# Side-chain preferences of an antibody Fv against a CHY-type domain protein

A phenylalanine on a loop, accompanied by an arginine and a leucine, gives this binding site its character. The target is a CHY-type domain-containing protein from Lactobacillales, and the binder is an antibody Fv. All structures and binding outcomes described here are computed predictions, not measurements.

Target sequence: MPNDEKINGLLVDDESRCQHYHTELDIVALKCFQCQKYYACYQCHDSLEDHKFRAYPCQLKEDKVLICGVCRHEMTIEEYQEAVACPNCHSSFNPACSKHYDIYFAK

Starting design: VH: QVQLQESGPGLVKPSQTLSLTCSFSGFDSEISKYLLGWIRQPSGKGLEWLAHIFFHGGKIYNPSLKSRLTISKDTSKNQVSLKITSVTAADTAVYFCARSEFGLLYLDSWGQGTLVTVSS VL: DIQMTQSTSSLSASVGDRVTITCRASQSIDNYLNWYQQKPGKAVKLLIYWASKLESGVPSRFSGSGSGTDYTLTISSLQQEDFATYFCQQDLDLIYTFGQGTKLEIK

Folding the sequences together gives this model.
Amino acid sequence: MPNDEKINGLLVDDESRCQHYHTELDIVALKCFQCQKYYACYQCHDSLEDHKFRAYPCQLKEDKVLICGVCRHEMTIEEYQEAVACPNCHSSFNPACSKHYDIYFAK
Amino acid sequence: QVQLQESGPGLVKPSQTLSLTCSFSGFDSEISKYLLGWIRQPSGKGLEWLAHIFFHGGKIYNPSLKSRLTISKDTSKNQVSLKITSVTAADTAVYFCARSEFGLLYLDSWGQGTLVTVSS
Amino acid sequence: DIQMTQSTSSLSASVGDRVTITCRASQSIDNYLNWYQQKPGKAVKLLIYWASKLESGVPSRFSGSGSGTDYTLTISSLQQEDFATYFCQQDLDLIYTFGQGTKLEIK
Repeated sequence: MPNDEKINGLLVDDESRCQHYHTELDIVALKCFQCQKYYACYQCHDSLEDHKFRAYPCQLKEDKVLICGVCRHEMTIEEYQEAVACPNCHSSFNPACSKHYDIYFAK
Repeated sequence: QVQLQESGPGLVKPSQTLSLTCSFSGFDSEISKYLLGWIRQPSGKGLEWLAHIFFHGGKIYNPSLKSRLTISKDTSKNQVSLKITSVTAADTAVYFCARSEFGLLYLDSWGQGTLVTVSS
Repeated sequence: DIQMTQSTSSLSASVGDRVTITCRASQSIDNYLNWYQQKPGKAVKLLIYWASKLESGVPSRFSGSGSGTDYTLTISSLQQEDFATYFCQQDLDLIYTFGQGTKLEIK
């Protein structure tokens, strides 16, 4: 199973939907800066780890920080914030996720 | 074992550019796992962080000094360099380089520092 | 910027004493607080990371504690070699800030 990046969390499906966020559009997982693993949401991370989710620095512009749960396409912070859908598989992202940018990204 | 060594000019005249080099060795993992930072300490004062460079890419500068700072790397020489333009007496300090594993951010290894004096 | 304050700039103590050095952050830093030891002519040494974790090779008489905005470094039984300046530093974000330092002088 090549390129099978793992998405961690209290998952309810194979597309990154979790017990906390599971609308049809909740398909994006995010990397914790400290542990460098993808989680479906910060609450999933905090349930599974011994530390709080650490926001990823926006200054690291080339780092892959987000992953599409549908197709496993990885994105930078800028690519994700400028997109309404996955650039690879075209599955729509949840626009309400911008309300959590302060949790996931450090300025 | 990890070794970091700063080198610099010792004395720089006001308005000139200060150039510093950190030579490093003994990293126990692939270099892309690490970052190097520059920290300075004026005599009798606290520590001030200046910049980081990540070996996988990326540079972060102290916002209050960003217009005057340039950090760069030459991995073929195991060196990181810092330039500070338009120096004044306020830039007189001991300059340290220090290492962290990216993702962890605490500074686990430091050089011994090099004194730079800005004087006419 | 997150400001770090060490209210005591100099502290005198005797060998065998229990010593406590305090550090306050201008906002909660979620235990992203490190302690360093600086001696003249020597490289700075990391003692404690993430508020309470002891760095490898550091004697067990050193310990760290605290949460939120208030943190402490404790030396349980002061030794002659512990004469140094001690700095706290936050790494919640990539704009590192340090306390002003506390110089520990042996009586």

Numbering runs sequentially along each chain and follows no antibody convention. In the starting model, heavy-chain CDR-H3 covers target Phe33, and CDR-H2 meets target Gln59, Leu60 and Asp63. The light chain reaches target Gln34, Lys52, Arg54 and Pro57. Each step mutates the parent sequence, meaning the best design so far, and is compared with it.

## 1. Heavy-chain L105W

Heavy-chain Leu105, in CDR-H3, rests against target Phe33 and Arg54. As a variant of the parent sequence, L105W is predicted to be a far weaker binder. No reliable pose emerges, possibly because the indole ring is too large for this space.

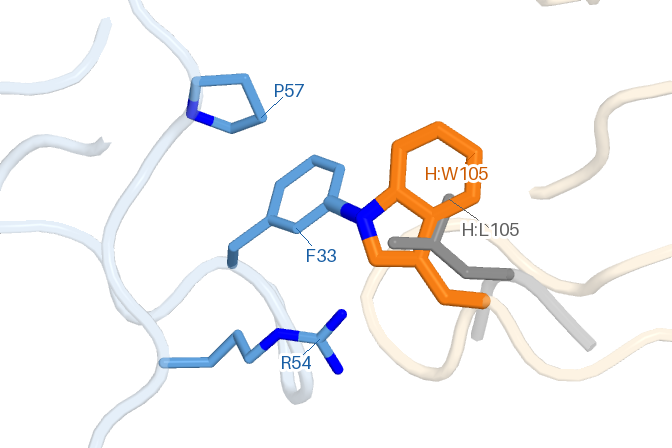
Heavy-chain L105W, with the old side chain in gray, the new one in orange, and target Phe33, Arg54 and Pro57 in blue. In every panel, a dashed line is a polar contact in that particular model; the discussion ignores those that don't recur across predictions.

## 2. Heavy-chain G103D

Heavy-chain Gly103, also in CDR-H3, grazes target Phe33, Gln34 and Arg54. With G103D, predicted binding goes down sharply. The variant cannot be placed with confidence. Despite the nearby arginine, a carboxylate may be costly to bury here, or the loop may need glycine's flexibility.

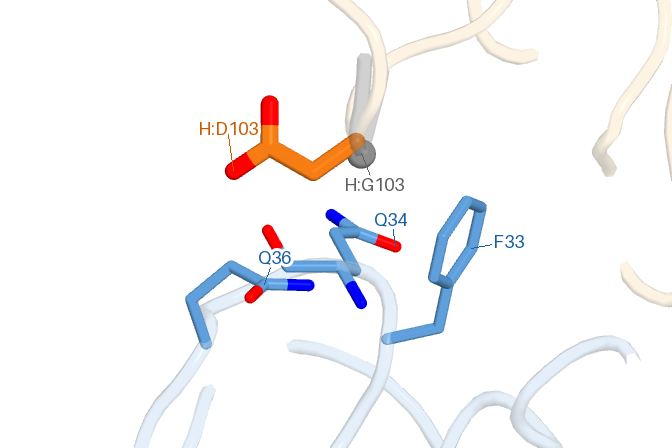
Heavy-chain G103D, overlaid on the parent pose, with target Phe33, Gln34 and Gln36.

## 3. Heavy-chain L105F and light-chain I95S

These mutations replace heavy-chain Leu105, which contacts target Phe33 and Arg54, and light-chain Ile95, a CDR-L3 residue with no consistent target contact. Variant and parent sequence are predicted to bind about the same.

Heavy-chain Phe105 keeps the contact with Phe33 but loses Arg54, while light-chain Ser95 remains unengaged. Elsewhere, heavy-chain Phe54 reaches target Phe33, and heavy-chain Ile60 reaches target Pro57 and Leu60. Gains and losses may cancel, and neither mutation is kept.

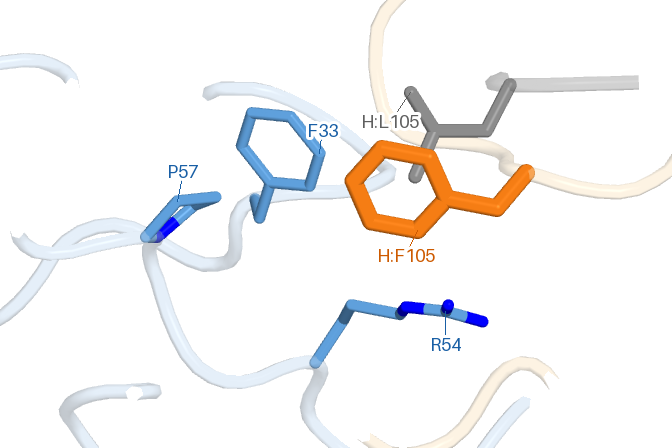
Heavy-chain L105F with target Phe33, Arg54 and Pro57.

## 4. Heavy-chain L105D and light-chain D30T

Heavy-chain Leu105, beside target Phe33 and Arg54, becomes aspartate, while light-chain Asp30 of CDR-L1, salt-bridged to target Lys52, becomes threonine. Relative to the parent sequence, modelled binding deteriorates greatly. No dependable pose results. Placing charge against an aromatic ring and removing a salt bridge could each be responsible.

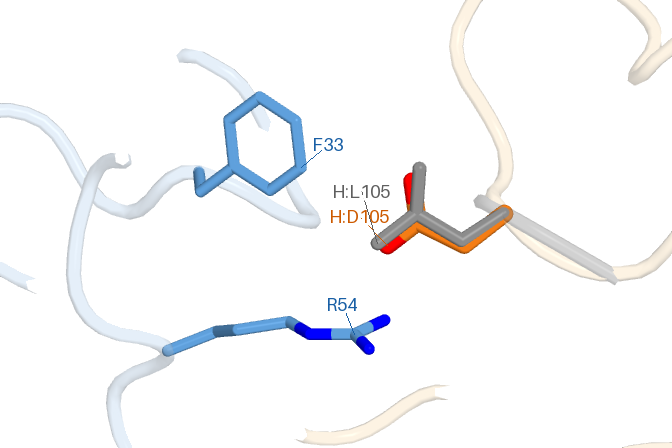
Heavy-chain L105D, overlaid on the parent pose, with target Phe33 and Arg54.

## 5. Heavy-chain H56Q and L104T

Heavy-chain His56 of CDR-H2 lies against target Asp63 and hydrogen-bonds to it, while heavy-chain Leu104 of CDR-H3 brushes target Gln34 and Arg54. If we introduce H56Q and L104T, we see looser predicted binding. The pose is uncertain, so contacts cannot explain the loss or assign it to either mutation.

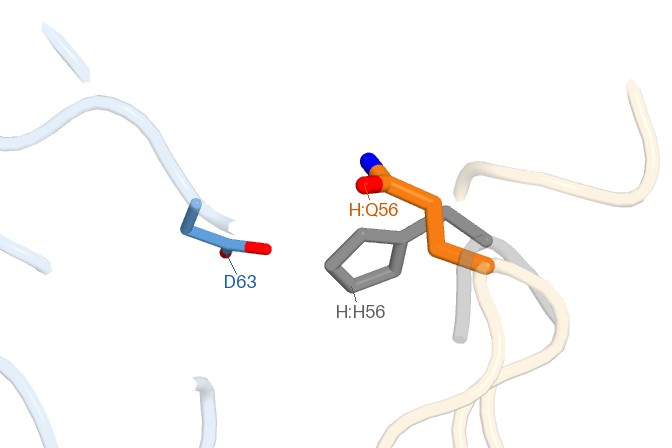
Heavy-chain H56Q, overlaid on the parent pose, with target Asp63.

## 6. Light-chain L92W

Light-chain Leu92, in CDR-L3, makes only glancing contact with target Arg54. The L92W variant is predicted to be about as effective a binder as the parent sequence. Tryptophan likewise only skims the arginine, suggesting that its extra surface goes unused. Leucine is retained.

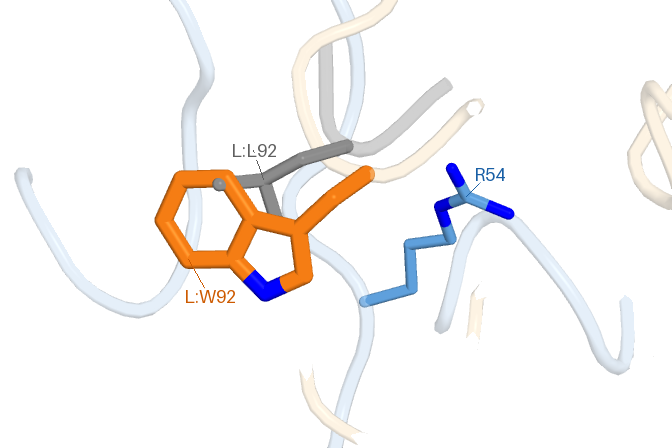
Light-chain L92W with target Arg54.

## 7. Heavy-chain F102L

Heavy-chain Phe102, in CDR-H3, sits against target Phe33 and Gln36. With F102L, predicted binding goes up. Leucine preserves both contacts, and neighbouring heavy-chain Gly103 gains a backbone hydrogen bond to target Arg54. The smaller hydrophobic side chain may let the loop settle more comfortably. F102L enters the parent sequence.

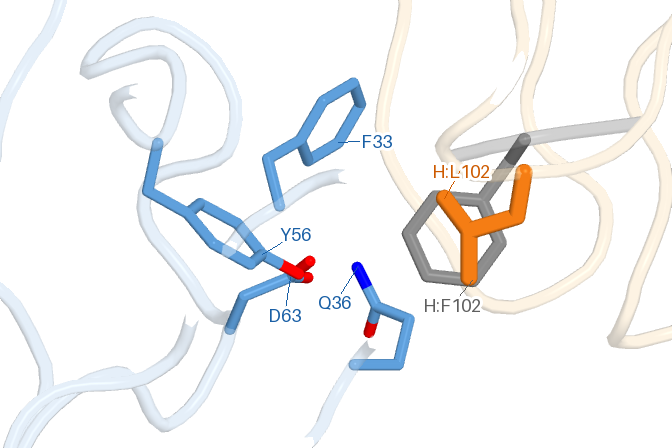
Heavy-chain F102L with target Phe33, Gln36, Tyr56 and Asp63.

## 8. Heavy-chain G57Y

Heavy-chain Gly57, in CDR-H2, lightly touches target Leu60 and Asp63. Set side by side, the G57Y variant and the parent sequence are expected to bind about equally. Tyrosine leans on target Glu62, but a ring against a charged side chain probably adds little. The mutation is not carried forward.

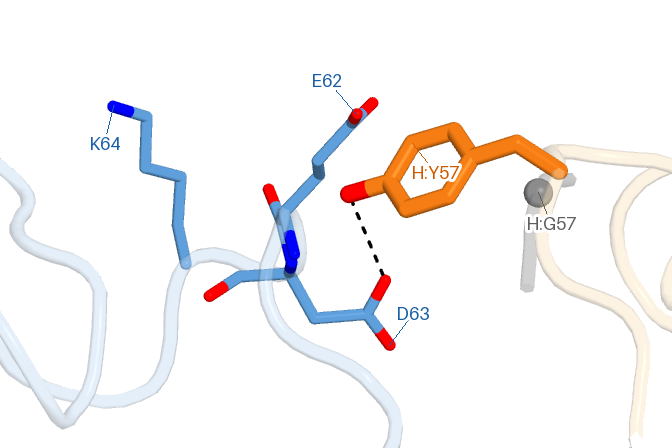
Heavy-chain G57Y with target Glu62, Asp63 and Lys64.

## 9. Heavy-chain L105Y

Tyrosine replaces heavy-chain Leu105 at its contact with target Phe33 and Arg54. Relative to the parent sequence, computed binding deteriorates.

The tyrosine lies against target Phe33 and hydrogen-bonds to its backbone and to target Gln36. Light-chain Tyr32 gains a hydrogen bond to target Gln34, and light-chain Leu94 reaches Phe33. However, heavy-chain Leu102 loses Phe33, heavy-chain His56 loses its packing against target Asp63, and heavy-chain Gly103 loses its bond to Arg54. Since phenylalanine appears tolerated in step 3, accommodating the hydroxyl may disturb more than its hydrogen bonds repay.

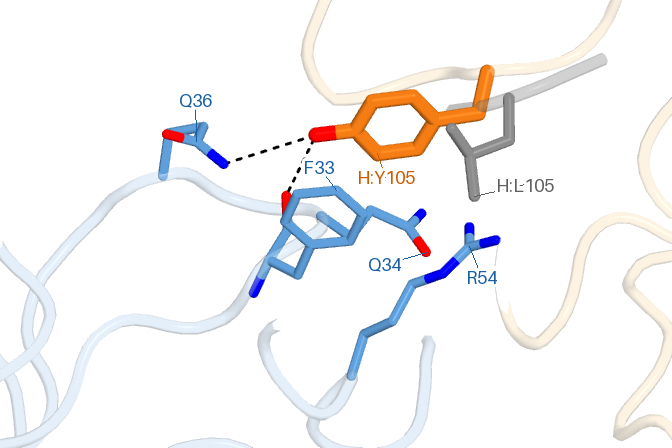
Heavy-chain L105Y with target Phe33, Gln34, Gln36 and Arg54.

## 10. Heavy-chain L102R

Heavy-chain Leu102 covers target Phe33 and Gln36. If we introduce L102R, we see much looser predicted binding. No trustworthy pose is obtained. A long, charged side chain is probably ill suited to a patch that accepts phenylalanine and prefers leucine.

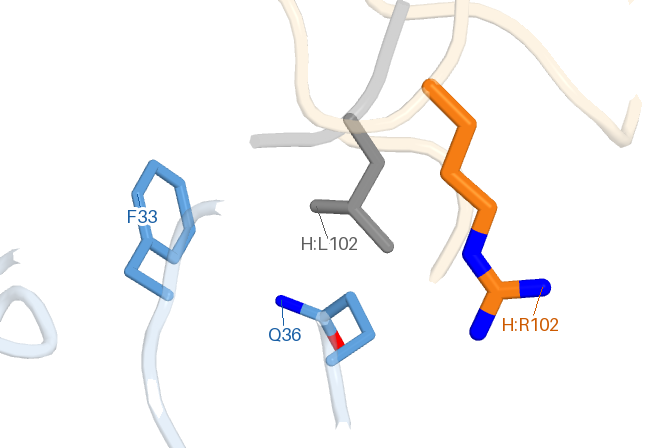
Heavy-chain L102R, overlaid on the parent pose, with target Phe33 and Gln36.

## 11. Heavy-chain G58N

Heavy-chain Gly58, in CDR-H2, scarcely reaches target Leu60. As a variant of the parent sequence, G58N is predicted to be a stronger binder.

Asparagine fits against Leu60 and hydrogen-bonds to target Asp63, and light-chain Leu94 also gains contact with Leu60. Target Arg54 loses its hydrogen bond with heavy-chain Gly103 and its packing with heavy-chain Leu105, but the gains apparently outweigh this. G58N joins F102L in the parent sequence.

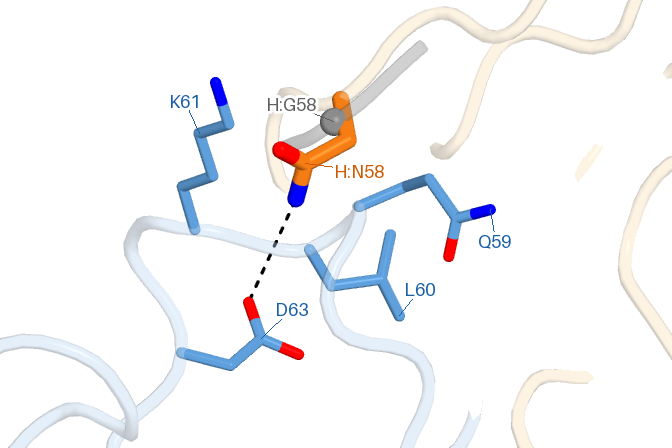
Heavy-chain G58N with target Gln59, Leu60, Lys61 and Asp63.

## 12. Heavy-chain G103W

Heavy-chain Gly103 lies just within reach of target Phe33, Gln34 and Arg54. With G103W, modelled binding falls steeply. The complex has no well-defined arrangement. Together with G103D, this suggests a limit on space or backbone geometry that applies to charged and aromatic side chains alike.

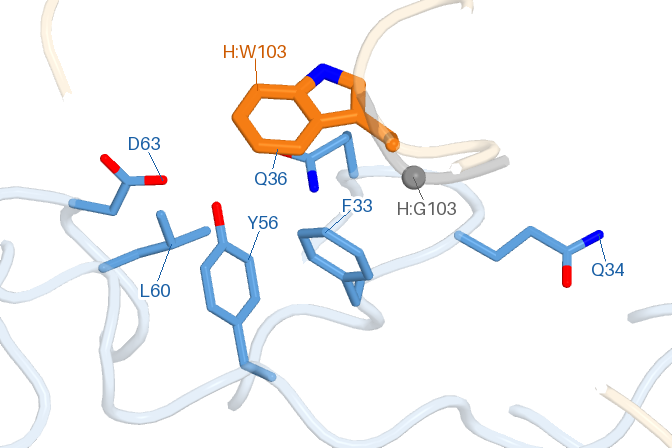
Heavy-chain G103W with target residues including Phe33, Gln34 and Gln36.

## 13. Heavy-chain H56R and light-chain L92N

Heavy-chain His56 contacts and hydrogen-bonds to target Asp63, whereas light-chain Leu92 only grazes target Arg54. Compared with the parent sequence, the variant carrying H56R and L92N is predicted to bind more tightly.

Heavy-chain Arg56 forms a salt bridge with Asp63, although it also approaches the positive charge of target Lys31. Heavy-chain Asn58 gains hydrogen bonds to the backbone of target Lys61 and Glu62, while light-chain Asn92 stays peripheral. The contacts suggest a better fit around CDR-H2, but neither mutation is tested alone. Both enter the parent sequence.

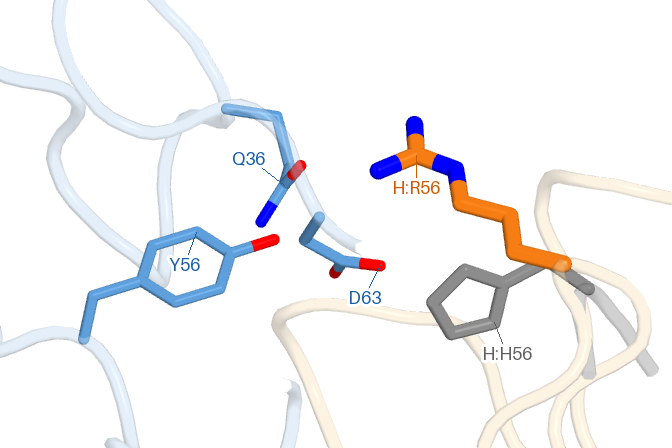
Heavy-chain H56R with target Gln36, Tyr56 and Asp63.

## 14. Light-chain D91R

Light-chain Asp91, in CDR-L3, makes a backbone hydrogen bond to target Arg54, with which it also forms a salt bridge in the starting model. For D91R, predicted binding deteriorates severely relative to the parent sequence. No convincing pose remains, plausibly because the introduced arginine repels that of the target.

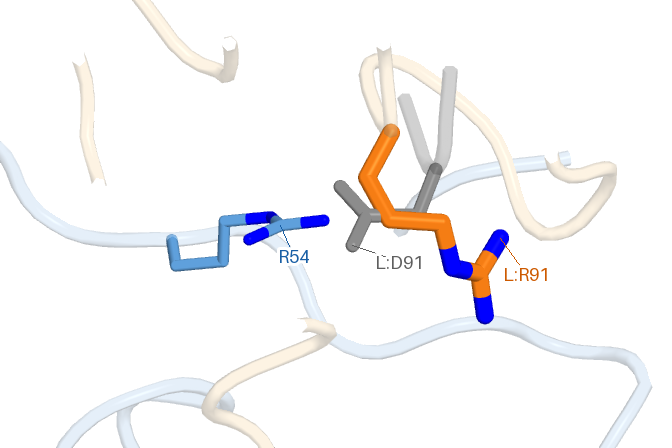
Light-chain D91R with target Arg54.

## 15. Heavy-chain N58K

Heavy-chain Asn58 rests on target Leu60 and hydrogen-bonds to target Asp63 and the backbone of Lys61 and Glu62. If we introduce N58K, we see far looser computed binding. The variant has no reliable placement. Although acidic residues are close, lysine probably cannot reproduce the hydrogen-bond geometry of a short amide.

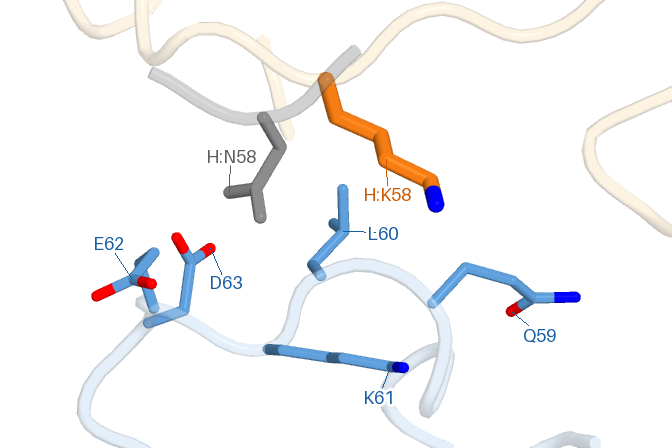
Heavy-chain N58K with target Gln59 through Asp63.

## 16. Heavy-chain N58Q and G103P

Heavy-chain Asn58 engages target Leu60 through Asp63, and heavy-chain Gly103 brushes target Phe33, Gln34, Gln36 and Arg54. The variant with N58Q and G103P is predicted to be a weaker binder than the parent sequence.

Heavy-chain Gln58 meets target Gln59 without asparagine's hydrogen bonds. Heavy-chain Pro103 takes over Phe33 and Gln36 from heavy-chain Leu102, which shifts to Leu60. Heavy-chain Arg56 also reaches Leu60, leaving target Lys31, and heavy-chain Phe54 gains Gln59. The longer amide, the rigid proline or both may drive this rearrangement.

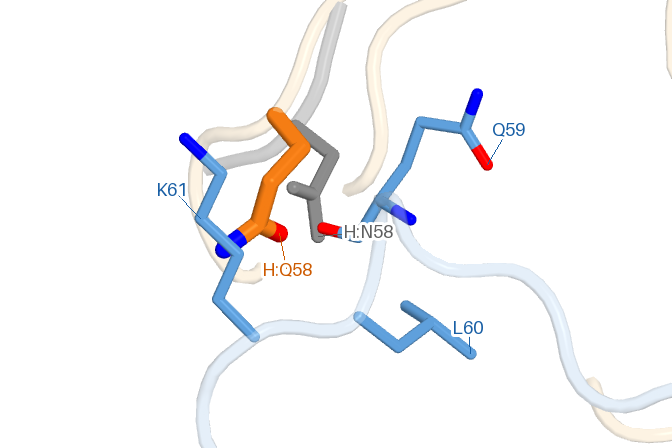
Heavy-chain N58Q, with the parent binder overlaid on the new pose, beside target Gln59, Leu60 and Lys61.

## 17. Heavy-chain F54L

Heavy-chain Phe54, in CDR-H2, presses against target Leu60. With F54L, predicted binding drops markedly. No secure pose is found. Leucine may lack the reach or flat surface needed to cover Leu60 or to support the antibody loop.

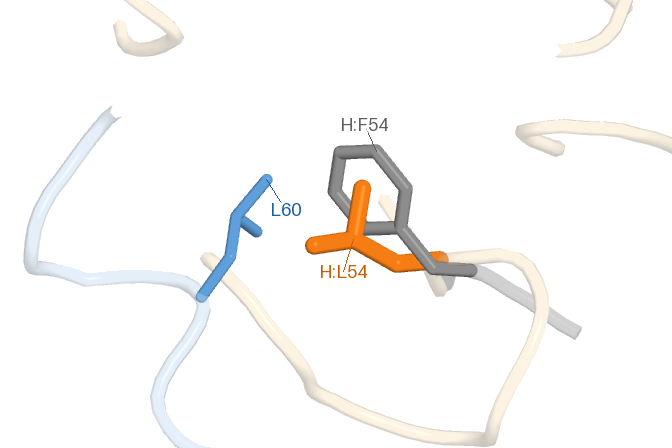
Heavy-chain F54L, overlaid on the parent pose, with target Leu60.

## The resulting design and the target's preferences

The best design overall is that of step 13, carrying heavy-chain H56R, G58N and F102L with light-chain L92N. It is predicted to bind far better than the starting design, and its interface is modelled with moderate confidence.

Final design: VH: QVQLQESGPGLVKPSQTLSLTCSFSGFDSEISKYLLGWIRQPSGKGLEWLAHIFFRGNKIYNPSLKSRLTISKDTSKNQVSLKITSVTAADTAVYFCARSELGLLYLDSWGQGTLVTVSS VL: DIQMTQSTSSLSASVGDRVTITCRASQSIDNYLNWYQQKPGKAVKLLIYWASKLESGVPSRFSGSGSGTDYTLTISSLQQEDFATYFCQQDNDLIYTFGQGTKLEIK

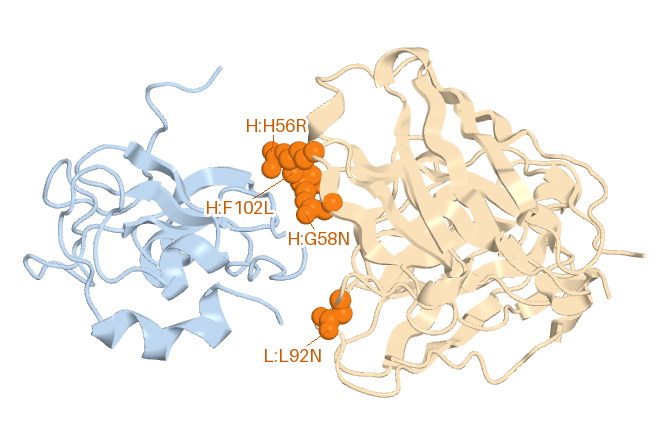
The whole final complex, with the target in pale blue, the binder in pale orange, and side chains that differ from the start as orange spheres.

Along the target loop from Gln59 to Asp63, the predictions favor an aromatic ring at heavy-chain position 54 and asparagine's short amide at heavy-chain position 58. They also favor arginine at heavy-chain position 56, facing Asp63, at least alongside light-chain L92N. Around target Phe33, they favor moderately sized hydrophobic side chains, namely leucine at heavy-chain positions 102 and 105, with glycine retained at 103. Phenylalanine appears tolerable at 105.

On the light chain, the favored design keeps Asp91 near target Arg54 and Asp30 paired with target Lys52, although Asp30 is never varied alone. Light-chain Tyr32, Trp50 and Leu94 and heavy-chain Ile60 supply further packing whose importance is untested.

In the heavy chain, the predictions disfavor leucine at 54, lysine at 58, arginine at 102, replacement of Gly103, and tryptophan, tyrosine or probably aspartate at 105. They likewise disfavor positive charge at light-chain position 91. Extra aromatic bulk at heavy-chain position 57 or light-chain position 92 brings no predicted benefit, so this site appears to reward a side chain's fit more than its size.